The target is a DUF1330 domain-containing protein from Dietzia, and the sequence used may represent a single domain of it.

Target sequence: MTVRLCVLLWPYPGREGALLRYENRVLPLIAEHGGTVCSRDQVLRESDADPSEVQRIDFPDARALDAFMSDPRRIRLEHEREASIARTDVLRLA

The binding site is a mostly helical surface bordered by strands. The binder is a 123-residue nanobody (VHH) with three binding loops, CDR1 to CDR3.

Starting design: QVQLQESGGGLVQAGGSLRLSCTTSGRTLSNSTMSWFRQAPGEEREFVGAISDNGKYTDYADSVKGRFTISRDNAKNTFYLQMNSLKTEDTAVYYCAAFIPNRHVFGRQYKYWGQGTQVTVSS

Co-folded model of the target and the binder:
């Protein structure tokens, strides 16, 4: 069953560029697991309460999502993620 | 519940080799990415390498490529780090870690860490 995600990302203050660099490195791995980055949108933030980036991502099934999350190349970037992204919300869409 | 236990650390001369093992107790980790990290005194924990659940994908820190090899034996719930051509810069506490998908919250994963094993490389 297809997994359809909406991902909301909040950077730490002053770390907006780092979030972008991290996502630029990690998102290409999605295709290697059969997923699709359907859209990637920068948010016109009114405050730090708003996310800076919203992503629509599809995977063919939960196994593909799990494989992407567990990809050693993504795990290598864990410290960059922790230093740049303060909050992540993931919504599963119908 | 997952518990990880490293073994095989010790003192070795520069240029030598050492093999670390990480064993698990509790549930099988066949669906996890296994990774090695290291931490020298006063430094942040540093990625060494990782291997995917089926062994198909590996990645290594640039500082250890060509010298270190990660492997796993899922039948034994055992995960290895072969370290060759050791340098004094490789002196650190080495930690194994498991990254397991969270089946209840998409896009999240559980992280489990071992207690660490000391590797000391003397000149």
């Amino acid at each position: 069953m297809t997994v359809r995600l909406c991902v909301l990302l909040w950077p730490y203050p002053g770390r907006e560029g780092a979030l972008l660099r991290y996502e630029n490195r990690v998102l290409p791995l999605i295709a290697e697991h059969g997923g699709t980055v359907c859209s990637r949108d920068q948010v016109l933030r009114e405050s730090d309460a708003d996310p800076s980036e919203v992503q629509r991502i599809d995977f063919p099934d939960a196994r593909a999502l799990d494989a992407f999350m567990s990809d050693p190349r993504r795990i290598r970037l864990e410290h960059e993620r922790e230093a740049s992204i303060a909050r992540t919300d993931v919504l599963r869409l119908a | 519940q997952v518990q990880l236990q490293e073994s095989g650390g010790g003192l070795v001369q520069a240029g030598g080799s050492l093999r670390l093992s990480c064993t698990t107790s509790g549930r099988t980790l066949s669906n996890s990415t296994m990774s090695w990290f290291r931490q020298a005194p006063g430094e942040e924990r540093e990625f060494v390498g990782a291997i995917s659940d089926n062994g198909k994908y590996t990645d290594y820190a640039d500082s250890v490529k060509g010298r270190f090899t990660i492997s796993r034996d899922n039948a034994k719930n055992t995960f290895y780090l072969q370290m060759n051509s050791l340098k004094t810069e490789d002196t650190a506490v080495y930690y194994c870690a498991a990254f397991i998908p969270n089946r209840h919250v998409f896009g999240r994963q559980y992280k489990y860490w071992g207690q660490g094993t000391q590797v000391t490389v003397s000149s």

Numbering is sequential along each chain and follows no antibody scheme. The starting design sits mainly on target residues L65 to E82, where nonpolar P72 and I75 lie among charged R74, R76 and E78. All structures and binding effects described here are computed, not measured. Each design is made from the best so far, called the working design, and compared with it.

## Design 1: positions 52 and 108

The substitutions are S to V at position 52 in CDR2 and R to L at position 108 in CDR3. S52 rests on target P72, while R108 only grazes target M69 and T88. With both changes, the binder is predicted to grip the target about as well as before, and neither is kept. V52 retains the P72 contact and L108 meets T88, apparently adding little.

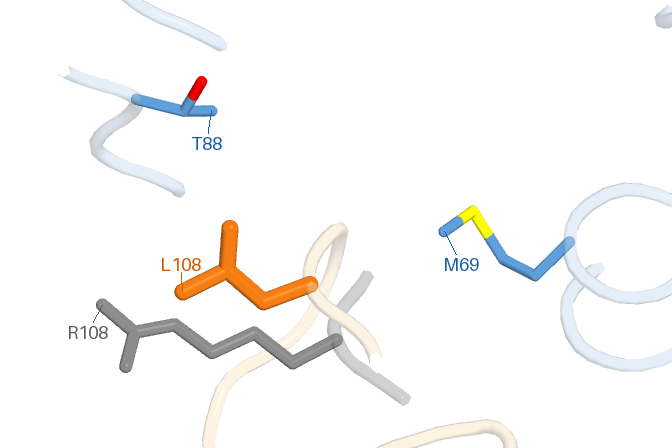
R to L at position 108 near target M69 and T88, with the old side chain gray, the new one orange and target residues blue. The close-ups each come from a single predicted structure, whose polar contacts are dashed; a bond that most other predictions lack is treated as absent in the text.

## Design 2: position 108

R to E at position 108 reverses the charge of the same peripheral residue. This variant is expected to bind about as well as the working design and is set aside. E108 makes no lasting target contact, suggesting that its charge matters little in this setting.

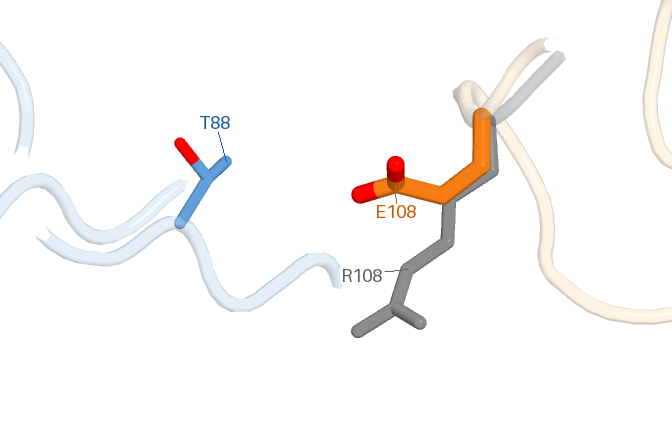
R to E at position 108, with target T88.

## Design 3: positions 33 and 99

T to I at position 33 in CDR1 accompanies F to A at position 99 in CDR3. Both original residues touch target I75, and T33 hydrogen-bonds to the backbone of target S70. If both changes are made, the working design is predicted to remain the better binder. The variant has no reliable modelled placement. Losing the ring against I75 may contribute, but the two effects are not separated.

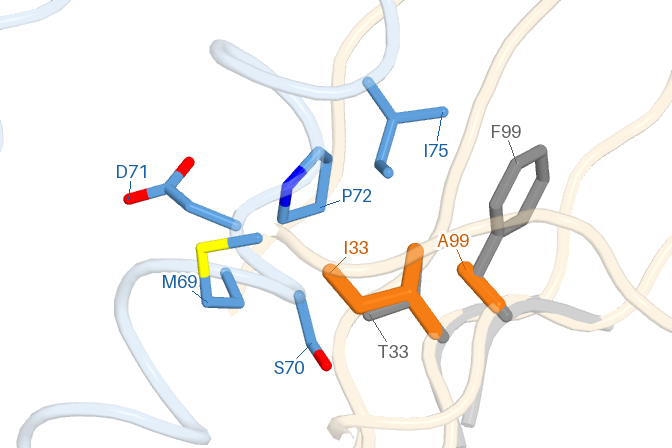
T to I at position 33 and F to A at position 99, overlaid on the earlier pose with target M69 to P72 and I75.

## Design 4: position 59

D to M at position 59 replaces a CDR2 residue that lies against target P72 and R73 and forms a salt bridge with target R76. When methionine is introduced, predicted affinity falls, so D59 stays. No dependable pose emerges, but an uncharged side chain cannot form that salt bridge, a likely cause of the loss.

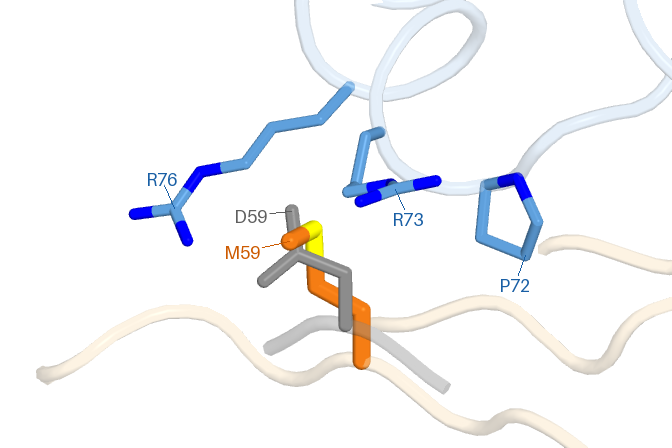
D to M at position 59, with target P72, R73 and R76.

## Design 5: positions 51 and 59

This design combines I to T at position 51 with D to Y at position 59, both in CDR2. I51 brushes target P72, and D59 pairs with target R76. The prediction is reduced binding, and the pair is dropped. The binder's placement is uncertain. Removing the negative charge may again be responsible, although position 51 could contribute.

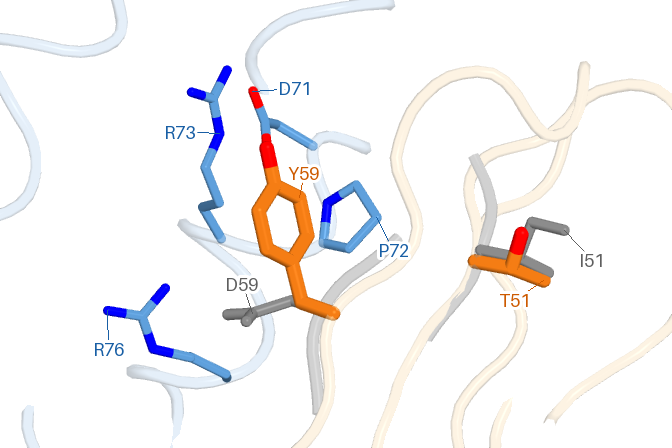
I to T at position 51 and D to Y at position 59, with target D71, P72, R73 and R76.

## Design 6: position 109

Q to Y at position 109 replaces a CDR3 residue that hydrogen-bonds to target R74. Versus the working design, the variant is predicted to bind far better, and it takes over that role.

Y109 keeps a hydrogen bond to R74, adds one to the backbone of target M69, and lies against target M69, I75 and E78. Nearby, binder F106 gains contact with target M69 and T88, while binder R108 approaches the like-charged target R81. Tyrosine probably suits this mixed surface because its ring covers nonpolar atoms while its hydroxyl can bond to polar ones.

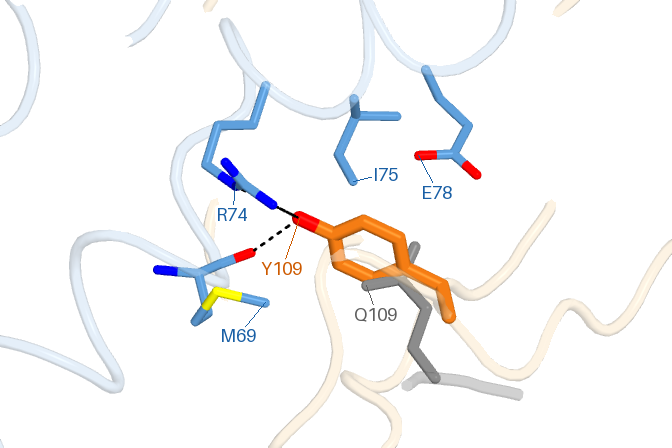
Q to Y at position 109, with the old binder overlaid on the new pose beside target M69, R74, I75 and E78.

## Design 7: position 109

Y to I at position 109 exchanges the tyrosine bonded to target M69 and R74 for a branched hydrocarbon. With isoleucine, the binder's computed grip is far worse, so Y109 stays. I109 scarcely reaches target M69, R74 and I75, suggesting that nonpolar character cannot replace tyrosine's length and hydrogen bonding.

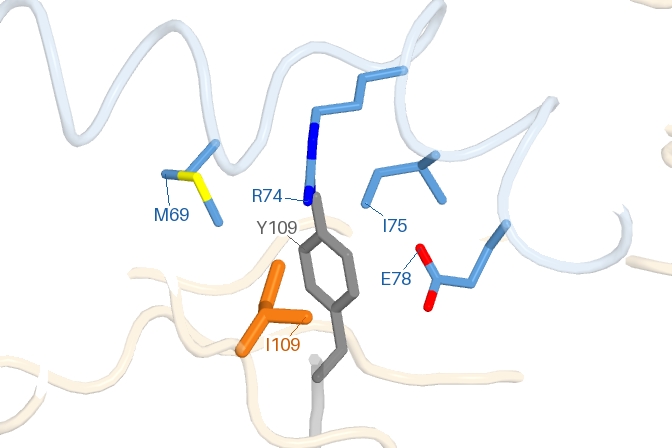
Y to I at position 109, with target M69, R74, I75 and E78.

## Design 8: position 53

D to P at position 53 alters a CDR2 residue in marginal contact with target S70. The variant is expected to bind about as tightly as the working design and is not adopted. P53 settles against S70, but the closer contact seems to bring little net benefit here.

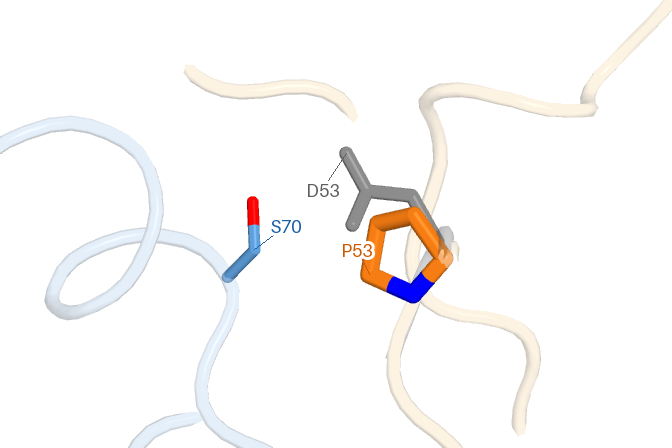
D to P at position 53, with target S70.

## Design 9: positions 33 and 99

The substitutions are T to V at position 33 and F to G at position 99. T33 bonds to the target S70 backbone, F99 touches target E78, and both meet target I75. If these changes go ahead, the working design is predicted to be the better binder by far.

V33 touches S70 and I75 without the hydrogen bond, and G99 has no stable contact. Binder Y109 also loses its bonds to target M69 and R74, which a new salt bridge from binder R103 to target D66 does not appear to offset. The F99 ring may help position CDR3, though its effect is not isolated.

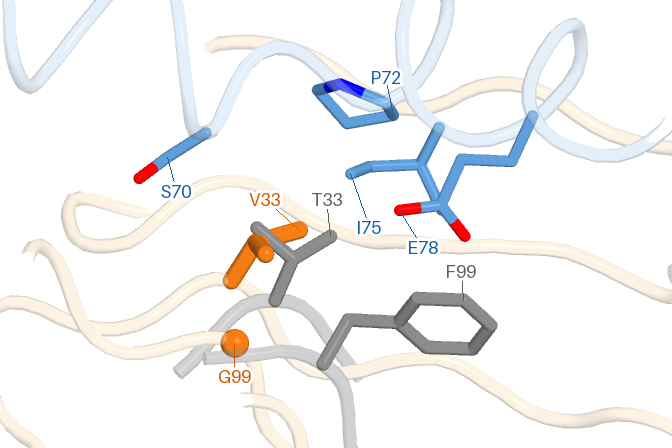
T to V at position 33 and F to G at position 99, with target S70, P72, I75 and E78.

## Design 10: positions 33 and 106

T to I at position 33 is paired with F to Y at position 106 in CDR3. T33 contacts target S70 and I75, while F106 lies against target L65, M69, T88 and V90. When both are introduced, predicted affinity rises, and this becomes the working design.

I33 gives up the backbone hydrogen bond but fits against target S70, P72 and I75. Y106 trades L65 for target V7, and its backbone hydrogen-bonds to target R81. Binder F37 and A50 also close in on I75. Fuller nonpolar packing is a plausible explanation, but neither substitution can be credited alone.

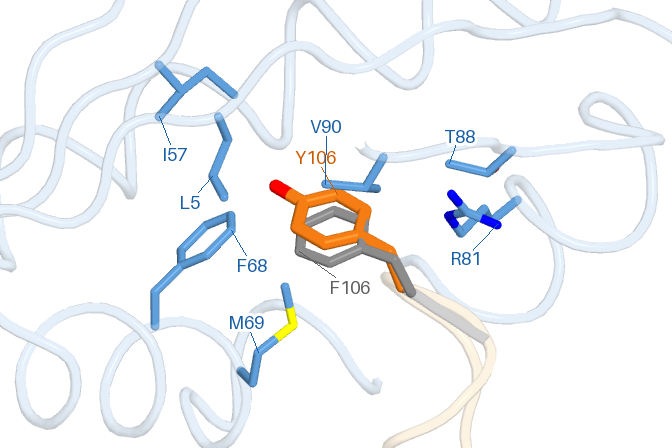
F to Y at position 106, with target L5, I57, F68, M69, R81, T88 and V90.

## Design 11: position 104

H to R at position 104 changes a CDR3 residue with no persistent target contact. Binding is predicted to be essentially unchanged, and H104 stays. The backbone of binder G107 gains a hydrogen bond to target R81, but R104 itself finds no partner, which may explain the tolerance.

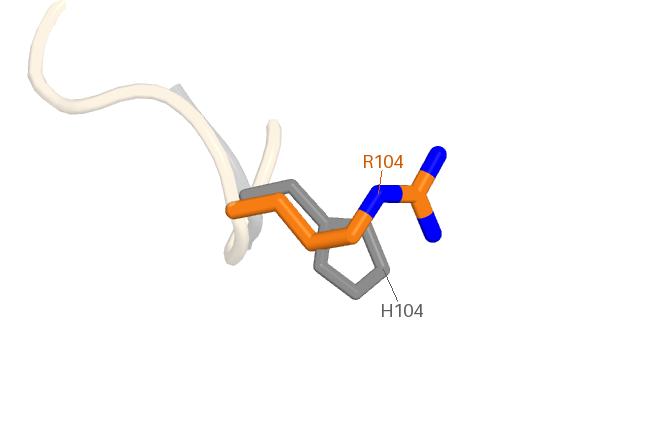
H to R at position 104, with no target residue near enough to show.

## Design 12: positions 59 and 109

D to Y at position 59 comes with Y to Q at position 109. D59 pairs with target R76, and Y109 bonds to target M69 and R74. Versus the working design, modelled binding is far worse, and both are discarded. No trustworthy pose is obtained, but the result agrees with the earlier preferences for aspartate and tyrosine at these positions.

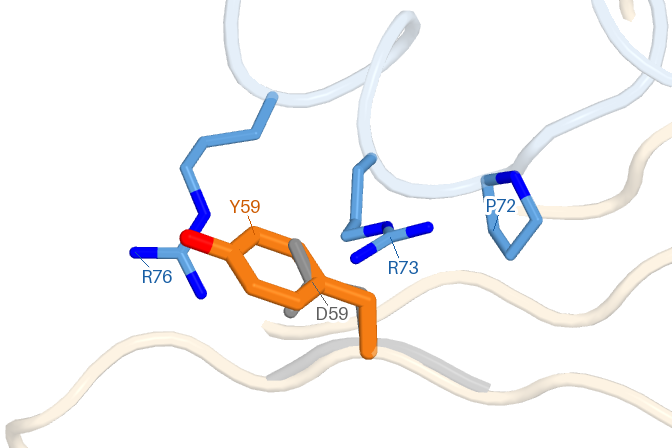
D to Y at position 59, overlaid on the earlier pose with target P72, R73 and R76.

## Design 13: positions 99 and 106

This design makes F to G at position 99 and Y to F at position 106. F99 covers target I75, and Y106 rests on target V7, M69, T88 and V90. With this pair, the binder is predicted to hold the target far less well, so neither is kept. Its contacts cannot be assigned with confidence. Glycine at position 99 is shared with design 9 and is the likelier cause, although loss of the hydroxyl may also matter.

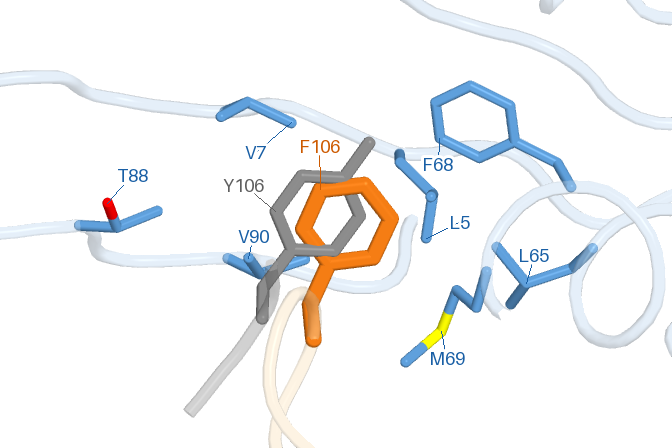
Y to F at position 106, with target L5, V7, L65, F68, M69, T88 and V90.

## Design 14: positions 53 and 108

D to P at position 53 is combined with R to E at position 108. D53 skims target S70, while R108 now bonds to the target I85 backbone and sits near the positive target R81. The variant is expected to bind more tightly than the working design and replaces it.

P53 rests on S70, and E108 lightly touches target M69 and R81. The binder G107 backbone bonds to R81, and binder Y106 exchanges target T88 for L65. Each substitution was about neutral alone, but design 2 predates the approach of R108 to R81. Relief of that repulsion may therefore help here, although the contributions are not separated.

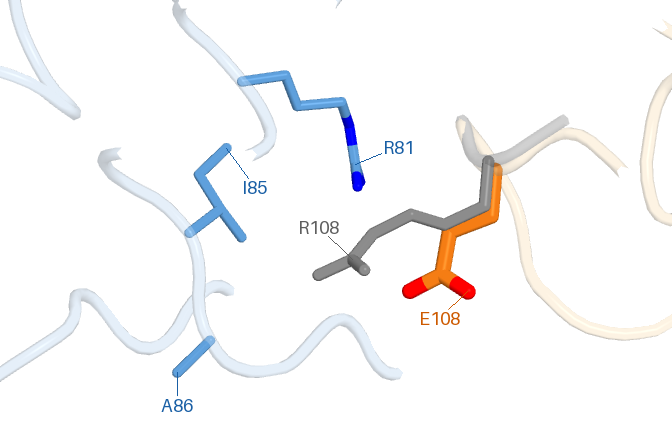
R to E at position 108, with target R81, I85 and A86.

## Design 15: position 109

Y to N at position 109 puts a small amide in place of the tyrosine that covers target I75 and bonds to target M69 and R74. If this change is made, the working design is predicted to remain the stronger binder. N109 hydrogen-bonds to target E78 instead, and the binder G107 backbone picks up R74. These bonds probably compensate only partly for the lost contacts.

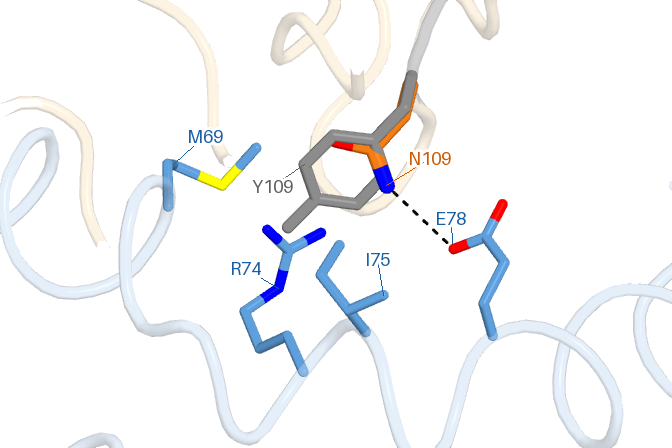
Y to N at position 109, with target M69, R74, I75 and E78.

## Design 16: position 109

Y to E at position 109 places an acid where tyrosine meets target M69, R74 and I75. When glutamate is introduced, computed affinity falls steeply, and it is rejected. E109 forms a salt bridge with R74 but also lies near the negative target E78, and binder I33, P101 and Y106 each lose some packing. Repulsion and the missing ring likely outweigh the new charge pair.

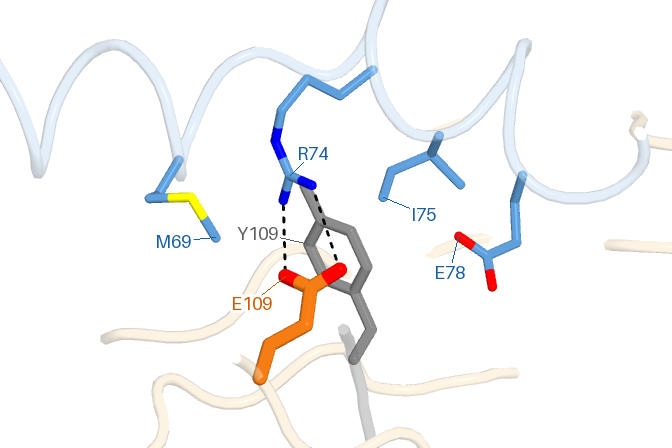
Y to E at position 109, with target M69, R74, I75 and E78.

## Design 17: position 109

Y to A at position 109 trims the side chain contacting target M69, R74 and I75 to a methyl group. The prediction is greatly reduced binding, and Y109 is retained. A109 makes no sustained contact, supporting the inference that this position needs tyrosine's reach and bonding.

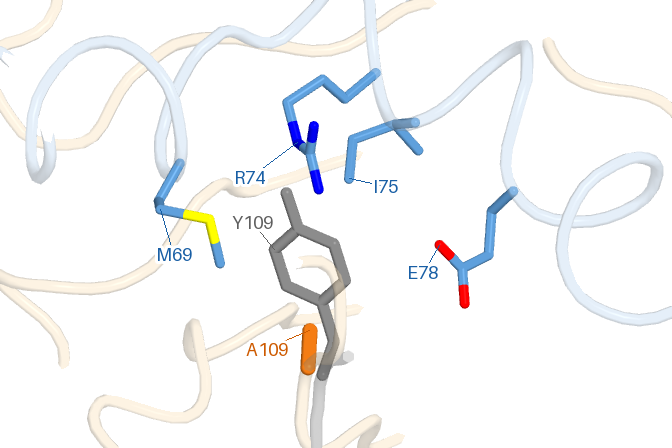
Y to A at position 109, with target M69, R74, I75 and E78.

## Design 18: position 99

F to M at position 99 swaps the ring on target I75 for a flexible nonpolar chain. Versus the working design, the variant is predicted to bind worse, so F99 stays. M99 still touches I75, and the contacts do not clearly explain the loss. A rigid ring may fill the space better.

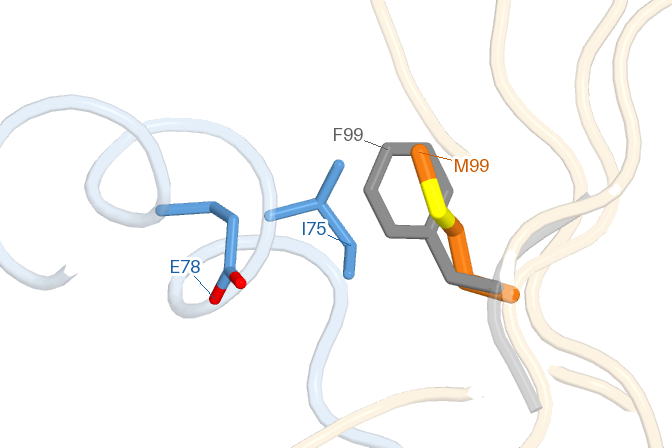
F to M at position 99, with target I75 and E78.

## Design 19: positions 50 and 59

A to L at position 50 in CDR2 accompanies D to I at position 59. A50 sits against target P72 and I75, and D59 pairs with target R76. With both changes, the binder's predicted grip is far weaker, and neither is adopted. The pose is unresolved. Crowding by leucine and loss of the salt bridge are both plausible causes.

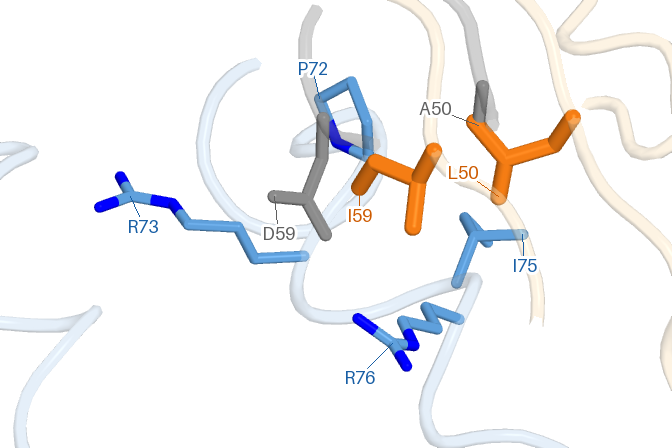
A to L at position 50 and D to I at position 59, with target P72, R73, I75 and R76.

## Overall result

Design 14 is the best of the series and is predicted to bind far better than the start, with a confidently modelled interface. It carries T to I at position 33, D to P at position 53, F to Y at position 106, R to E at position 108 and Q to Y at position 109.

Final design: QVQLQESGGGLVQAGGSLRLSCTTSGRTLSNSIMSWFRQAPGEEREFVGAISPNGKYTDYADSVKGRFTISRDNAKNTFYLQMNSLKTEDTAVYYCAAFIPNRHVYGEYYKYWGQGTQVTVSS

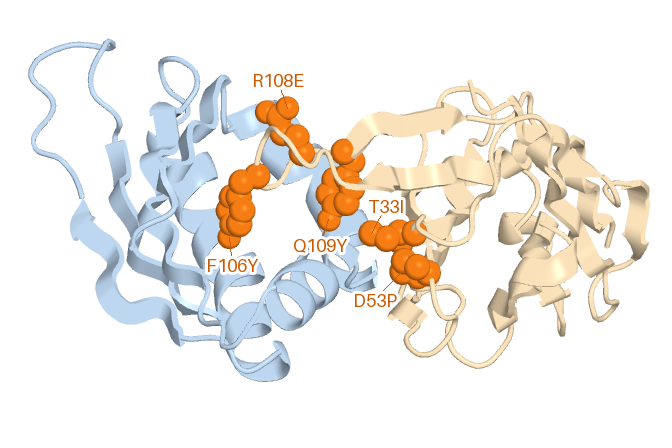
The final complex, with the target pale blue, the binder pale orange and side chains that differ from the start as orange spheres.

The predictions favor a binder that surrounds target P72 and I75 with closely fitting nonpolar groups, supplied here by binder I33, A50, Y57 and F99 and framework residues F37 and F47. The clearest preference is tyrosine at binder position 109, which covers I75 while hydrogen-bonding to target M69 and R74. Position 99 favors phenylalanine over methionine, and an aromatic residue at position 106 occupies the hydrophobic patch of target L5, V7, L65, F68 and V90.

Around this core, the favored design matches charges, with binder D59 facing target R76 and binder K111 facing target E78 and E82, although K111 is never varied. The benefits of I33 with Y106, and of P53 with E108, are supported only as pairs. The predictions argue against replacing the acid at position 59 with an uncharged residue, removing the ring at position 99, or putting a smaller or acidic side chain at position 109. More tentatively, they disfavor extra bulk at position 50 and a positive charge at position 108 when it lies beside target R81.